# Redesigning an antibody Fv against the RimM PRC barrel domain

A leucine on one of the target's strands sat at the centre of this site, touched by both antibody chains. The target was the PRC barrel domain of ribosome maturation factor RimM from Listeria monocytogenes serotype 4b. All structures and binding changes here were computational predictions, not observations.

Target sequence: ENEFYFHEIIGCIVVTTDGEELGEITEILTPGANDVWVVKGSDKKEKLIPYIADVVKEININDKKITIEVMEGL

Starting Fv: VH: EVQLVQSGAEVKKPGESLRISCKGSGYTSTSSYITWVRQMPGKGLEWMGRIYLKNSETNYSPSFQGHVTISADKSISTAYLQWSSLKASDTAMYYCARMDFYDLFAFAYWGQGTLVTVSS VL: DIQMTQSPSSLSASVGDRVTITCRASQSIDFFLNWYQQKPGKAPKLLIYAASFLASGVPSRFSGSGSGTDFTLTISSLQPEDFATYYCQQSNPNLPRTFGQGTKVEIK

Predicted starting complex, target first:
């Protein structure tokens, strides 16, 4: 398992596997099972991204870039 | 834009069968659940169950298990709710709903509702 | 199943009033709590997700707070279009979804 410090994740730009840039991670919420990243882009709606393997496909700390796959919910 | 369009209102007698539908459009995702919610006259919202359109995996609330059947036709992005034998107590508004990924799976999208009236 | 209990079941208020609705879960649901607004004859509309985040297009007079078992929906200055029934809903991904019984906000 790869664990990352919050300061390494906050500030990363999130893109989807389809190439859409969602915005920057500004906050991490810590519910019980999995962290949730708060992403803020150019719109006013904050997007909540669960940190789970089915969603987070690549984390590149050096490039400040995280790639996710959008899935419908549970 | 995501839309859920439900079949029209139904007036039925006890003992009759019924299938109502919920057709989705405007999807950008390759997978989705459709959820059914009942609202009896003057009452609150009740989660009935859901279906994953891609593989027809279903989950039911214990209160509705065995009382209704949820099914889907993924080729036309449509979910169904059906009864083999309606009762007067099935009179209600039935909504379909879909979760949004970015809202931590809150029900961001709702169909317009299908009123089902069962009376002798 | 997690029971969701709203308080009050109904209230009367005037345009401009501050309105507060509470929701209590029978066990901790962290921040997995949503609020919906429903007008007569209409489908529910998502207002608040994850306890405190506003859904798209929702006016800033709506706010949500709380975590664990106790949650609050606040309308800071009630408007004519806000007379409706409000539902809380727990959305913990590991549990069946459940709704509160609703709170009807009526014109005084």
């Amino acid at each position: 398992e790869n664990e990352f410090y919050f300061h390494e994740i906050i500030g990363c730009i999130v893109v989807t596997t389809d190439g859409e840039e969602l915005g920057e991670i500004t906050e991490i919420l810590t519910p019980g099972a999995n962290d949730v990243w708060v992403v803020k882009g150019s719109d006013k709606k904050e997007k909540l991204i669960p940190y789970i393997a089915d969603v987070v496909k690549e984390i590149n700390i050096n490039d400040k870039k995280i790639t996710i796959e959008v899935m419908e919910g549970l | 834009e995501v839309q859920l369009v439900q079949s029209g209102a139904e007036v039925k007698k006890p003992g009759e069968s019924l299938r109502i539908s919920c057709k989705g459009s405007g999807y950008t995702s390759t997978s989705s659940y459709i959820t059914w919610v009942r609202q009896m006259p003057g009452k609150g919202l009740e989660w009935m169950g859901r279906i994953y359109l891609k593989n027809s995996e279903t989950n039911y609330s214990p209160s509705f298990q065995g009382h209704v059947t949820i099914s889907a036709d993924k080729s036309i992005s449509t979910a169904y709710l059906q009864w083999s034998s309606l009762k007067a107590s099935d009179t209600a508004m039935y909504y379909c709903a879909r979760m949004d990924f970015y809202d931590l799976f809150a029900f961001a999208y709702w169909g317009q509702g299908t009123l089902v009236t069962v009376s002798s | 199943d997690i029971q969701m209990t709203q308080s009050p079941s109904s209230l009367s208020a005037s345009v401009g009033d501050r309105v507060t609705i509470t929701c209590r879960a029978s066990q901790s649901i962290d921040f997995f709590l949503n609020w919906y607004q429903q007008k007569p004859g209409k489908a529910p509309k998502l207002l608040i997700y994850a306890a405190s985040f506003l859904a798209s297009g929702v006016p800033s007079r709506f706010s949500g707070s709380g975590s664990g078992t106790d949650f609050t929906l606040t309308i800071s200055s009630l408007q004519p279009e806000d007379f409706a029934t409000y539902y809380c809903q727990q959305s913990n991904p590991n549990l069946p979804r459940t709704f509160g019984q609703g709170t009807k906000v009526e014109i005084k």

Numbering is sequential along each chain, not an antibody scheme, so that leucine is target Leu48. Each candidate was built on and compared with the best design so far, called the reference.

## 1. Heavy-chain Ser31 and Tyr102

With heavy-chain serine 31 to arginine and tyrosine 102 to glutamate, predicted affinity went down. No reliable pose emerged. Ser31 had only grazed target Glu72, whereas Tyr102, in CDR-H3, had lain against target Leu22, Lys47, Ile49 and Val70, its backbone hydrogen-bonding to that of Leu48. Glutamate probably suited this largely greasy patch poorly, though neither replacement was tested alone.

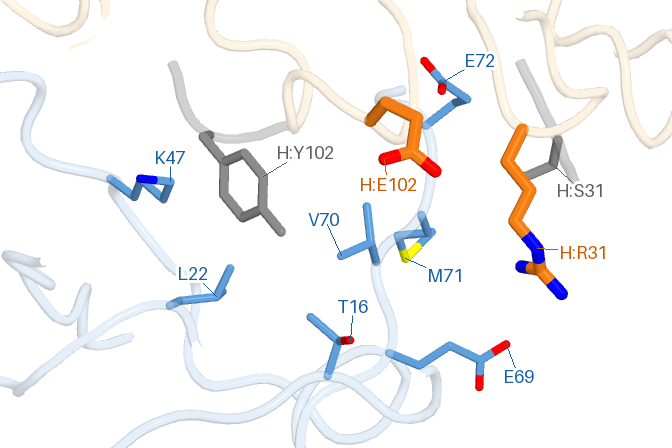
Heavy-chain tyrosine 102 to glutamate and serine 31 to arginine, overlaid on the reference pose, with old side chains gray, new ones orange and target residues, including Lys47 and Glu72, blue. Each close-up shows one of several predicted models, with close polar atoms joined by dashes; a bond that most other predictions lack is treated as absent in the text.

## 2. Heavy-chain Leu104, light-chain Ser56

Given heavy-chain leucine 104 to valine and light-chain serine 56 to glycine, the candidate was expected to fall short of the reference. Its placement was uncertain. Leu104 had rested on target Val36 and Leu48, which a shorter valine might struggle to reach. Ser56 had merely brushed target Lys45.

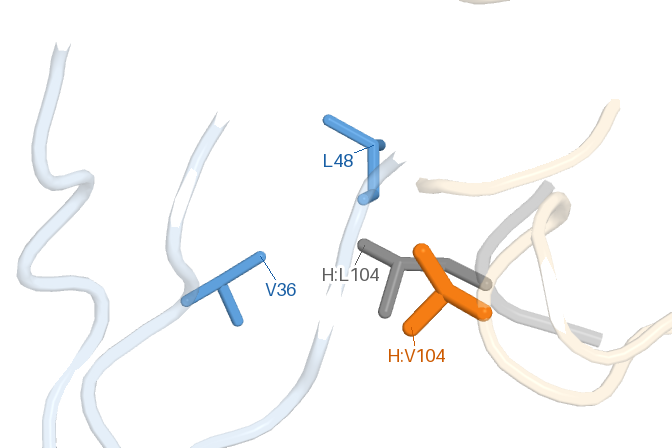
Heavy-chain leucine 104 to valine, with target Val36 and Leu48.

## 3. Heavy-chain Tyr102, light-chain Asp30

Under heavy-chain tyrosine 102 to lysine and light-chain aspartate 30 to isoleucine, the modelled interface became weaker. The pose was unresolved. Lysine removed the ring and may have brought positive charge near target Lys47, while isoleucine changed a CDR-L1 contact with target Pro31.

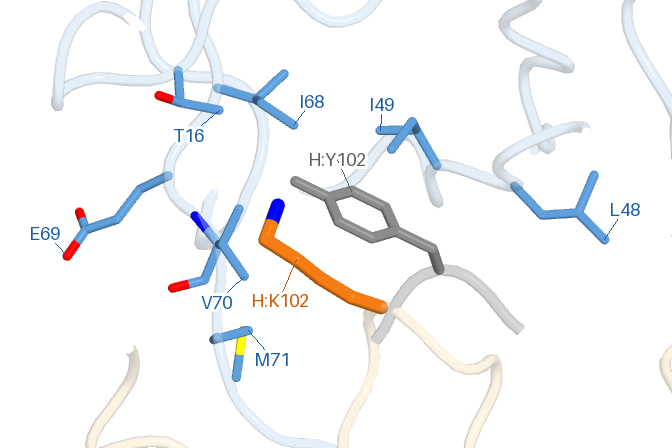
Heavy-chain tyrosine 102 to lysine, overlaid on the reference pose, with target Leu48, Ile49 and Val70.

## 4. Heavy-chain Ser29 and Phe105, light-chain Asp30

Heavy-chain serine 29 to tyrosine and phenylalanine 105 to proline, plus light-chain aspartate 30 to glutamate, lowered predicted affinity. No dependable complex formed in the model. Ser29 had lacked a steady contact, Phe105 had leaned on target Gly73, and Asp30 on target Pro31. Proline restricts the backbone and might have distorted CDR-H3.

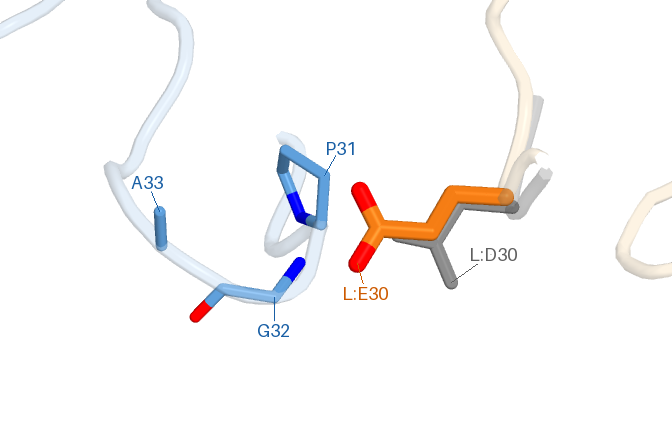
Light-chain aspartate 30 to glutamate, overlaid on the reference pose, with target Pro31, Gly32 and Ala33.

## 5. Heavy-chain Asp100 and Tyr102

Given heavy-chain aspartate 100 to threonine and tyrosine 102 to aspartate, the candidate was expected to trail the reference. It could not be placed with confidence. Threonine could not reproduce Asp100's salt bridge to target Lys45. Charges of either sign at 102 had now accompanied predicted losses, suggesting that the ring mattered.

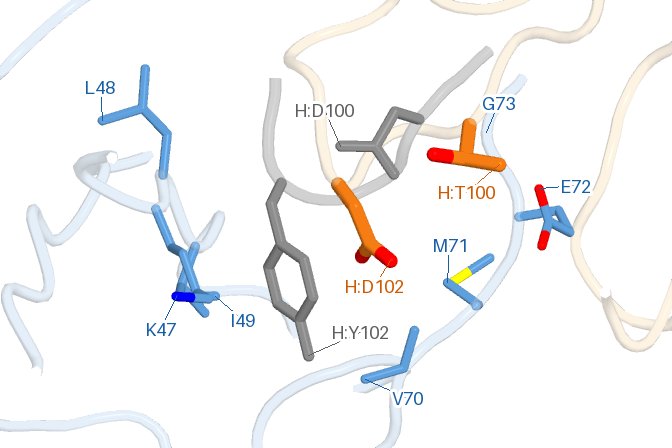
Heavy-chain tyrosine 102 to aspartate and aspartate 100 to threonine, overlaid on the reference pose, with target Lys47, Ile49 and Val70.

## 6. Heavy-chain Leu104 and Phe105, light-chain Asp30

Under heavy-chain leucine 104 to tyrosine and phenylalanine 105 to serine, plus light-chain aspartate 30 to tyrosine, the computed interface weakened. The geometry stayed uncertain. Tyrosine may have been too bulky against target Val36 and Leu48, but the residues facing target Gly73 and Pro31 had changed too.

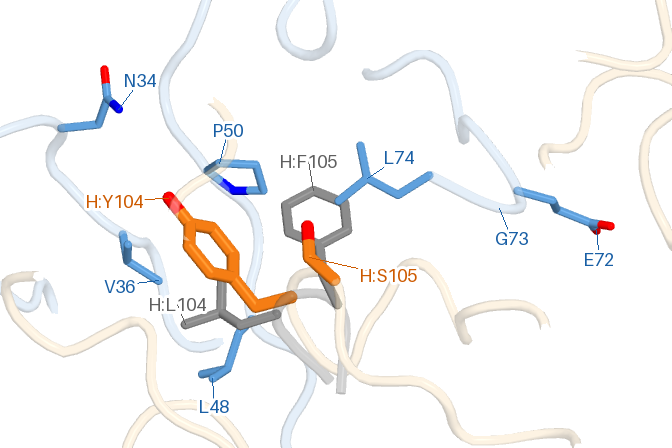
Heavy-chain leucine 104 to tyrosine and phenylalanine 105 to serine, with target Val36, Leu48 and Gly73.

## 7. Heavy-chain Phe101

Heavy-chain phenylalanine 101 to tryptophan alone sent predicted affinity down. There was no trustworthy pose. Phe101 had nestled among target Pro50, Val55, Val70 and Met71. Tryptophan is also aromatic, so its greater size and different shape were the likely problem.

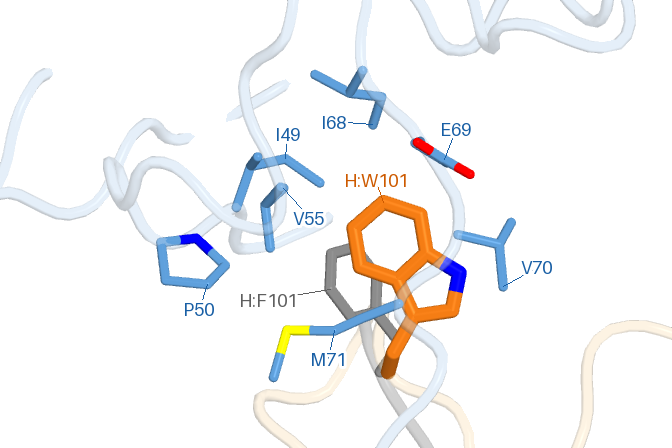
Heavy-chain phenylalanine 101 to tryptophan, with target Pro50, Val55, Val70 and Met71.

## 8. Light-chain Asp30, Phe31 and Phe32

Given light-chain aspartate 30 to glutamate, phenylalanine 31 to isoleucine and phenylalanine 32 to tyrosine, the candidate was expected to surpass the reference, and replaced it. All the old residues had touched target Pro31. Glu30, one carbon longer, also reached Gly32 and hydrogen-bonded to Ala33's backbone. Ile31 kept Pro31 but gave up Leu29, and Tyr32 only skimmed Val36.

The new hydrogen bond was a plausible contributor, but credit belonged to the set: Glu30 had also appeared in candidate 4, with different companions and the opposite outcome.

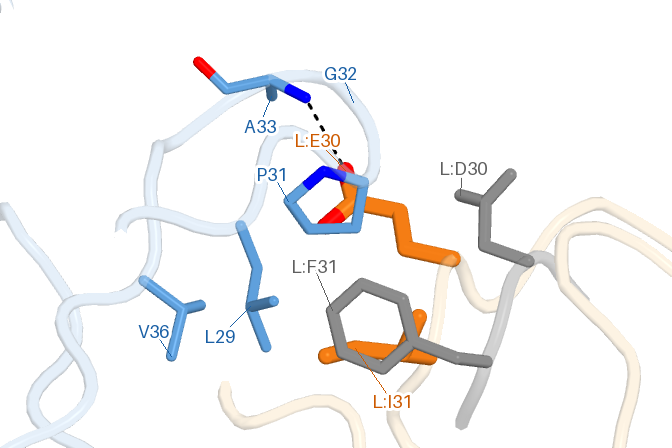
Light-chain aspartate 30 to glutamate and phenylalanine 31 to isoleucine, with target Leu29, Pro31, Gly32 and Ala33.

## 9. Light-chain Ala50

Under light-chain alanine 50 to tryptophan, the predicted interface became far weaker. No convincing arrangement was found. This CDR-L2 alanine had made only glancing contact with target Leu48, but with other binder side chains already surrounding that leucine, an indole probably had no room.

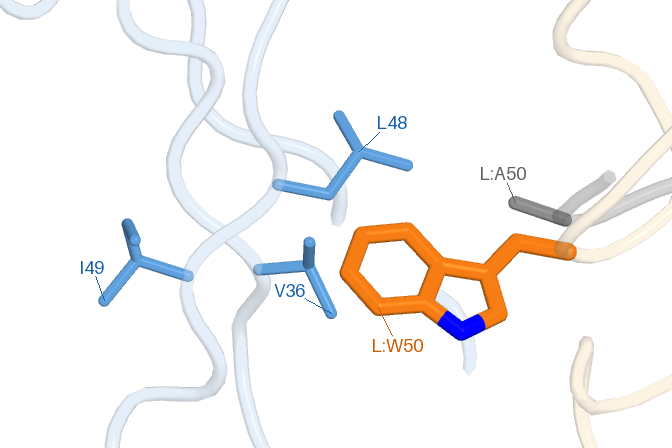
Light-chain alanine 50 to tryptophan, overlaid on the reference pose, with target Val36, Leu48 and Ile49.

## 10. Heavy-chain Phe105, light-chain Glu30 and Leu95

With heavy-chain phenylalanine 105 to leucine, plus light-chain glutamate 30 to arginine and leucine 95 to tryptophan, predicted affinity fell sharply. The pose was unreliable. In this reference, Phe105 had just grazed target Pro50 and Leu95 had no steady contact. Arginine reversed Glu30's charge and probably could not keep its hydrogen bond to target Ala33.

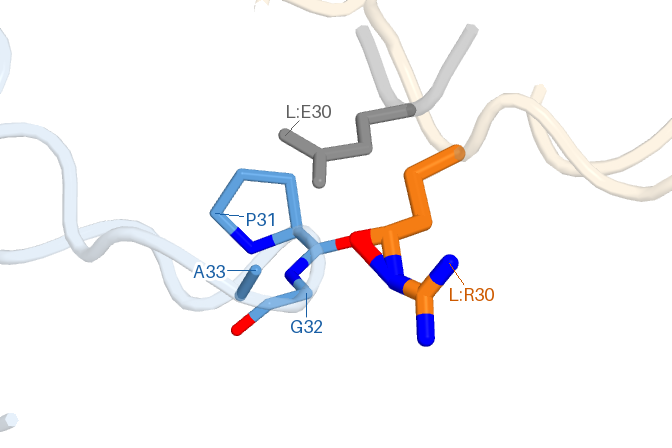
Light-chain glutamate 30 to arginine, with target Pro31, Gly32 and Ala33.

## 11. Heavy-chain Phe105

Given heavy-chain phenylalanine 105 to asparagine, the candidate was expected to outdo the reference, and was carried forward. Where the ring had scarcely met target Pro50, Asn105 settled against Gly73 and hydrogen-bonded to its backbone. Glycine leaves its backbone accessible, which plausibly suited a compact amide better than an underused ring.

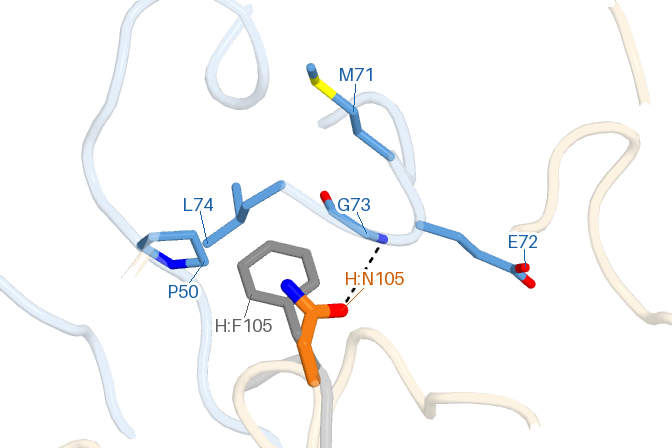
Heavy-chain phenylalanine 105 to asparagine, with target Pro50, Gly73 and Leu74.

## 12. Heavy-chain Phe101 and Tyr102, light-chain Ile31

Under heavy-chain phenylalanine 101 to leucine and tyrosine 102 to phenylalanine, plus light-chain isoleucine 31 to valine, the modelled interface weakened greatly. No clear binding mode remained. Each replacement looked conservative, but together they trimmed the side chains facing target Val55, Ile49 and Pro31, respectively, possibly loosening the fit.

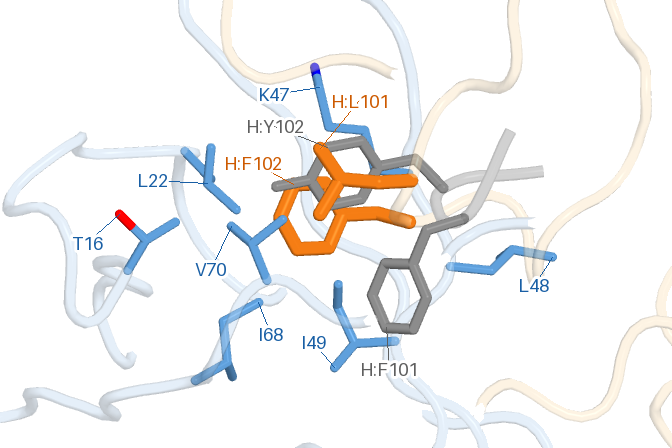
Heavy-chain tyrosine 102 to phenylalanine and phenylalanine 101 to leucine, with target Leu22, Lys47, Ile49 and Val70.

## 13. Heavy-chain Phe101, light-chain Ile31 and Ser56

Heavy-chain phenylalanine 101 to tyrosine, with light-chain isoleucine 31 to glutamine and serine 56 to phenylalanine, cut predicted affinity steeply. The candidate's position was indeterminate. Tyrosine may have pushed a hydroxyl into the nonpolar pocket around target Val55 and Val70. Glutamine also added polarity opposite target Pro31, and phenylalanine added bulk near Lys45.

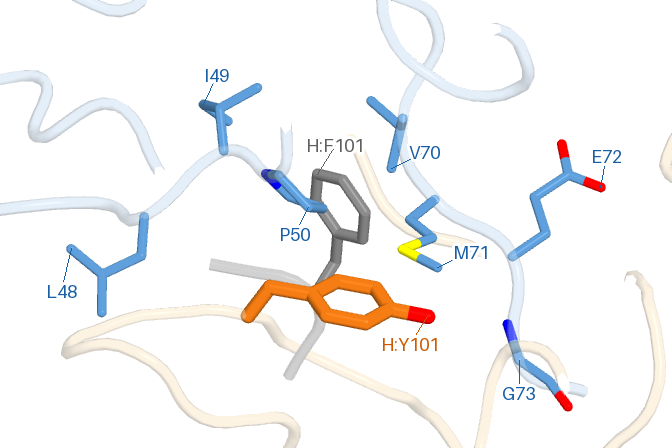
Heavy-chain phenylalanine 101 to tyrosine, with target Pro50, Val70 and Met71.

## 14. Light-chain Tyr49

Given light-chain tyrosine 49 to lysine, the candidate was expected to bind less well than the reference. This framework position kept its Leu48 contact and its hydrogen bond to the target's Glu46 backbone, but lost target Lys45. Light-chain Ser56 picked up contact with Lys45, while heavy-chain Asp100 and Asp103 lost their salt bridges to it. Swapping a ring for a positive charge may have displaced that target lysine.

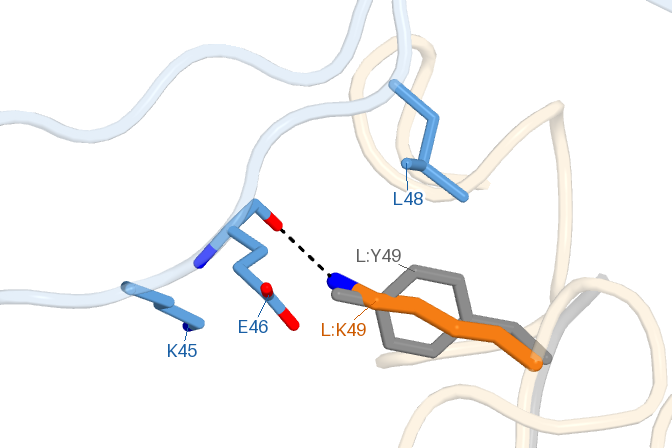
Light-chain tyrosine 49 to lysine, with target Lys45, Glu46 and Leu48.

## 15. Heavy-chain Asp103, light-chain Asn94

Under heavy-chain aspartate 103 to glutamine and light-chain asparagine 94 to leucine, the predicted interface became stronger, making this the reference. Neither new residue touched the target steadily. The salt bridges from heavy-chain Asp103 and Asp100 to target Lys45 vanished, as did light-chain Tyr49's packing against it.

Instead, heavy-chain Tyr33 and Met99 gained backbone hydrogen bonds to target Glu72, and Met99 packed against it. The benefit seemed indirect, and the contacts did not reveal which replacement caused it.

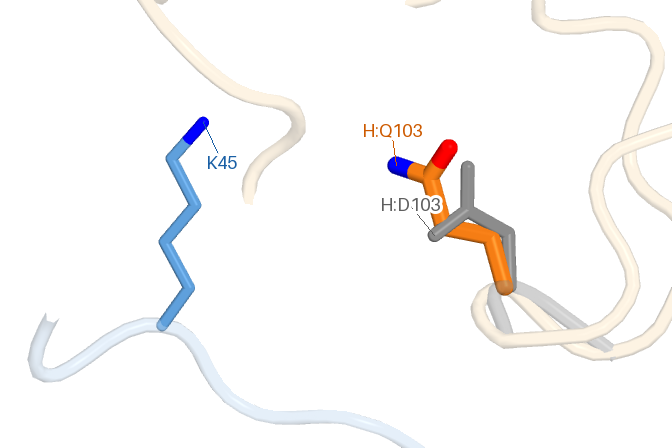
Heavy-chain aspartate 103 to glutamine, with target Lys45.

## 16. Heavy-chain Arg50, light-chain Tyr49

With heavy-chain arginine 50 to leucine and light-chain tyrosine 49 to leucine, predicted affinity dropped. Position 50 lost its faint touch on target Gly73, while Leu49 still met target Leu48. The likelier cost lay elsewhere: target Glu72 lost its hydrogen bonds with heavy-chain Tyr33 and Met99, and a salt bridge with heavy-chain Arg98.

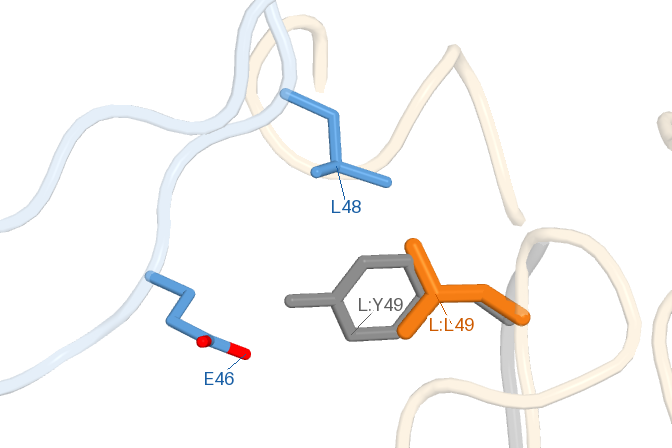
Light-chain tyrosine 49 to leucine, with target Glu46 and Leu48.

## 17. Light-chain Ile31 and Tyr49

Given light-chain isoleucine 31 to asparagine and tyrosine 49 to leucine, the candidate was expected to lag behind the reference. Packing on target Pro31 and Leu48, respectively, faded to light touches, as might follow from a polar side chain and a smaller one. Heavy-chain Tyr33 and Met99 again lost their hydrogen bonds to target Glu72.

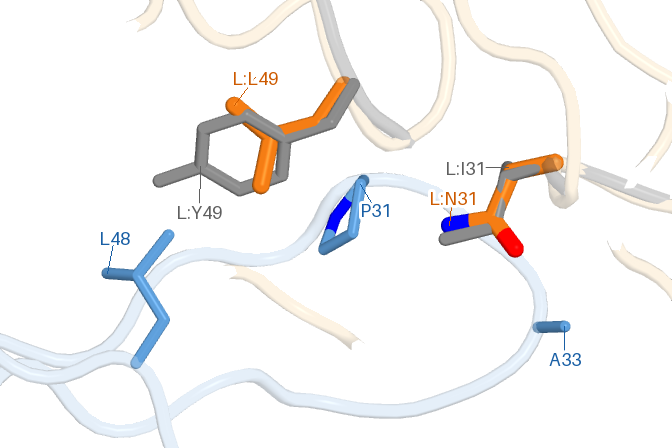
Light-chain isoleucine 31 to asparagine and tyrosine 49 to leucine, the old binder overlaid on the new pose, with target Pro31 and Leu48.

## 18. Heavy-chain Asn105, light-chain Phe53

Under heavy-chain asparagine 105 to arginine and light-chain phenylalanine 53 to glutamine, the computed interface became much weaker. Arg105 kept the reference's hydrogen bonds to the target's Gly73 and Leu74 backbone and added Met71, but lost the Gly73 packing. Heavy-chain Ser32 gained a hydrogen bond to target Glu72, while Tyr33 and Met99 lost theirs.

Phe53 had covered target Leu29, Val38, Glu46 and Leu48, whereas Gln53 only brushed Glu46 and Leu48. The new polar contacts apparently could not offset these losses.

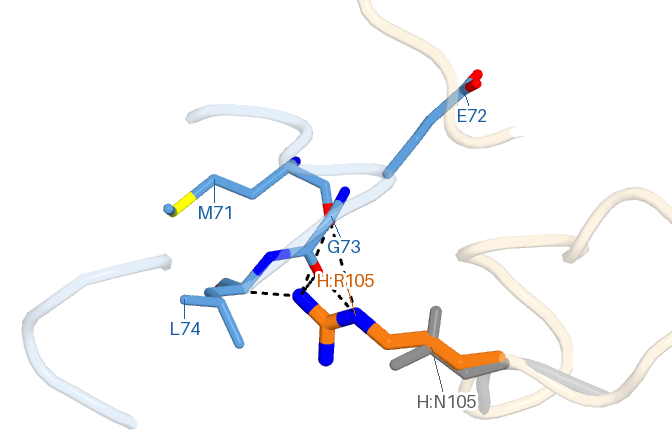
Heavy-chain asparagine 105 to arginine, with target Met71, Glu72, Gly73 and Leu74.

## What this target wants from a binder

Candidate 15 was best overall, with a confidently modelled interface and far better predicted binding than the start. It carried heavy-chain Gln103 and Asn105, and light-chain Glu30, Ile31, Tyr32 and Leu94.

Final Fv: VH: EVQLVQSGAEVKKPGESLRISCKGSGYTSTSSYITWVRQMPGKGLEWMGRIYLKNSETNYSPSFQGHVTISADKSISTAYLQWSSLKASDTAMYYCARMDFYQLNAFAYWGQGTLVTVSS VL: DIQMTQSPSSLSASVGDRVTITCRASQSIEIYLNWYQQKPGKAPKLLIYAASFLASGVPSRFSGSGSGTDFTLTISSLQPEDFATYYCQQSNPLLPRTFGQGTKVEIK

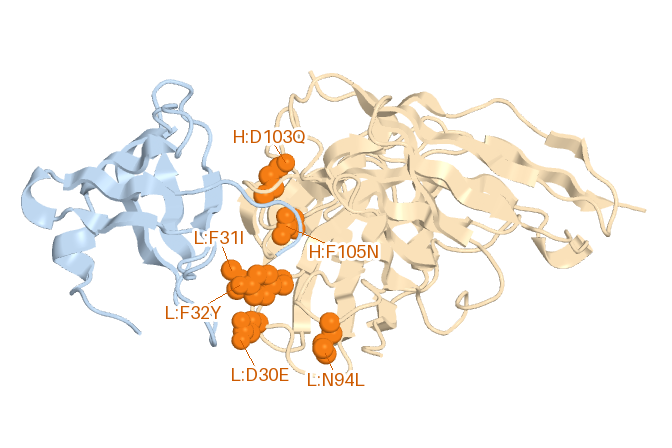
The final complex, target pale blue and binder pale orange, with side chains that differ from the start as orange spheres.

The predictions favored a closely fitted hydrophobic centre: heavy-chain Phe101 among target Pro50, Val55, Val70 and Met71, heavy-chain Tyr102 along Lys47 and Ile49, and heavy-chain Leu104 on Val36 and Leu48. Light-chain aromatics Tyr49 and Phe53 also covered target Leu48, with a small residue at light-chain 50.

At the edges, they favored polar partners for the target's loops: heavy-chain Asn105 for the Gly73 and Leu74 backbone, heavy-chain Tyr33, Arg98 and Met99 for Glu72, and light-chain Glu30 for Ala33, beside nonpolar Ile31 on Pro31. Salt bridges to target Lys45 proved dispensable in the final model.

They argued against tryptophan at heavy-chain 101 or light-chain 50, and lysine at light-chain 49. Less certainly, because those replacements came in groups, they disfavored charge at heavy-chain 102, resizing heavy-chain 104, and polar residues at light-chain 31 or 53.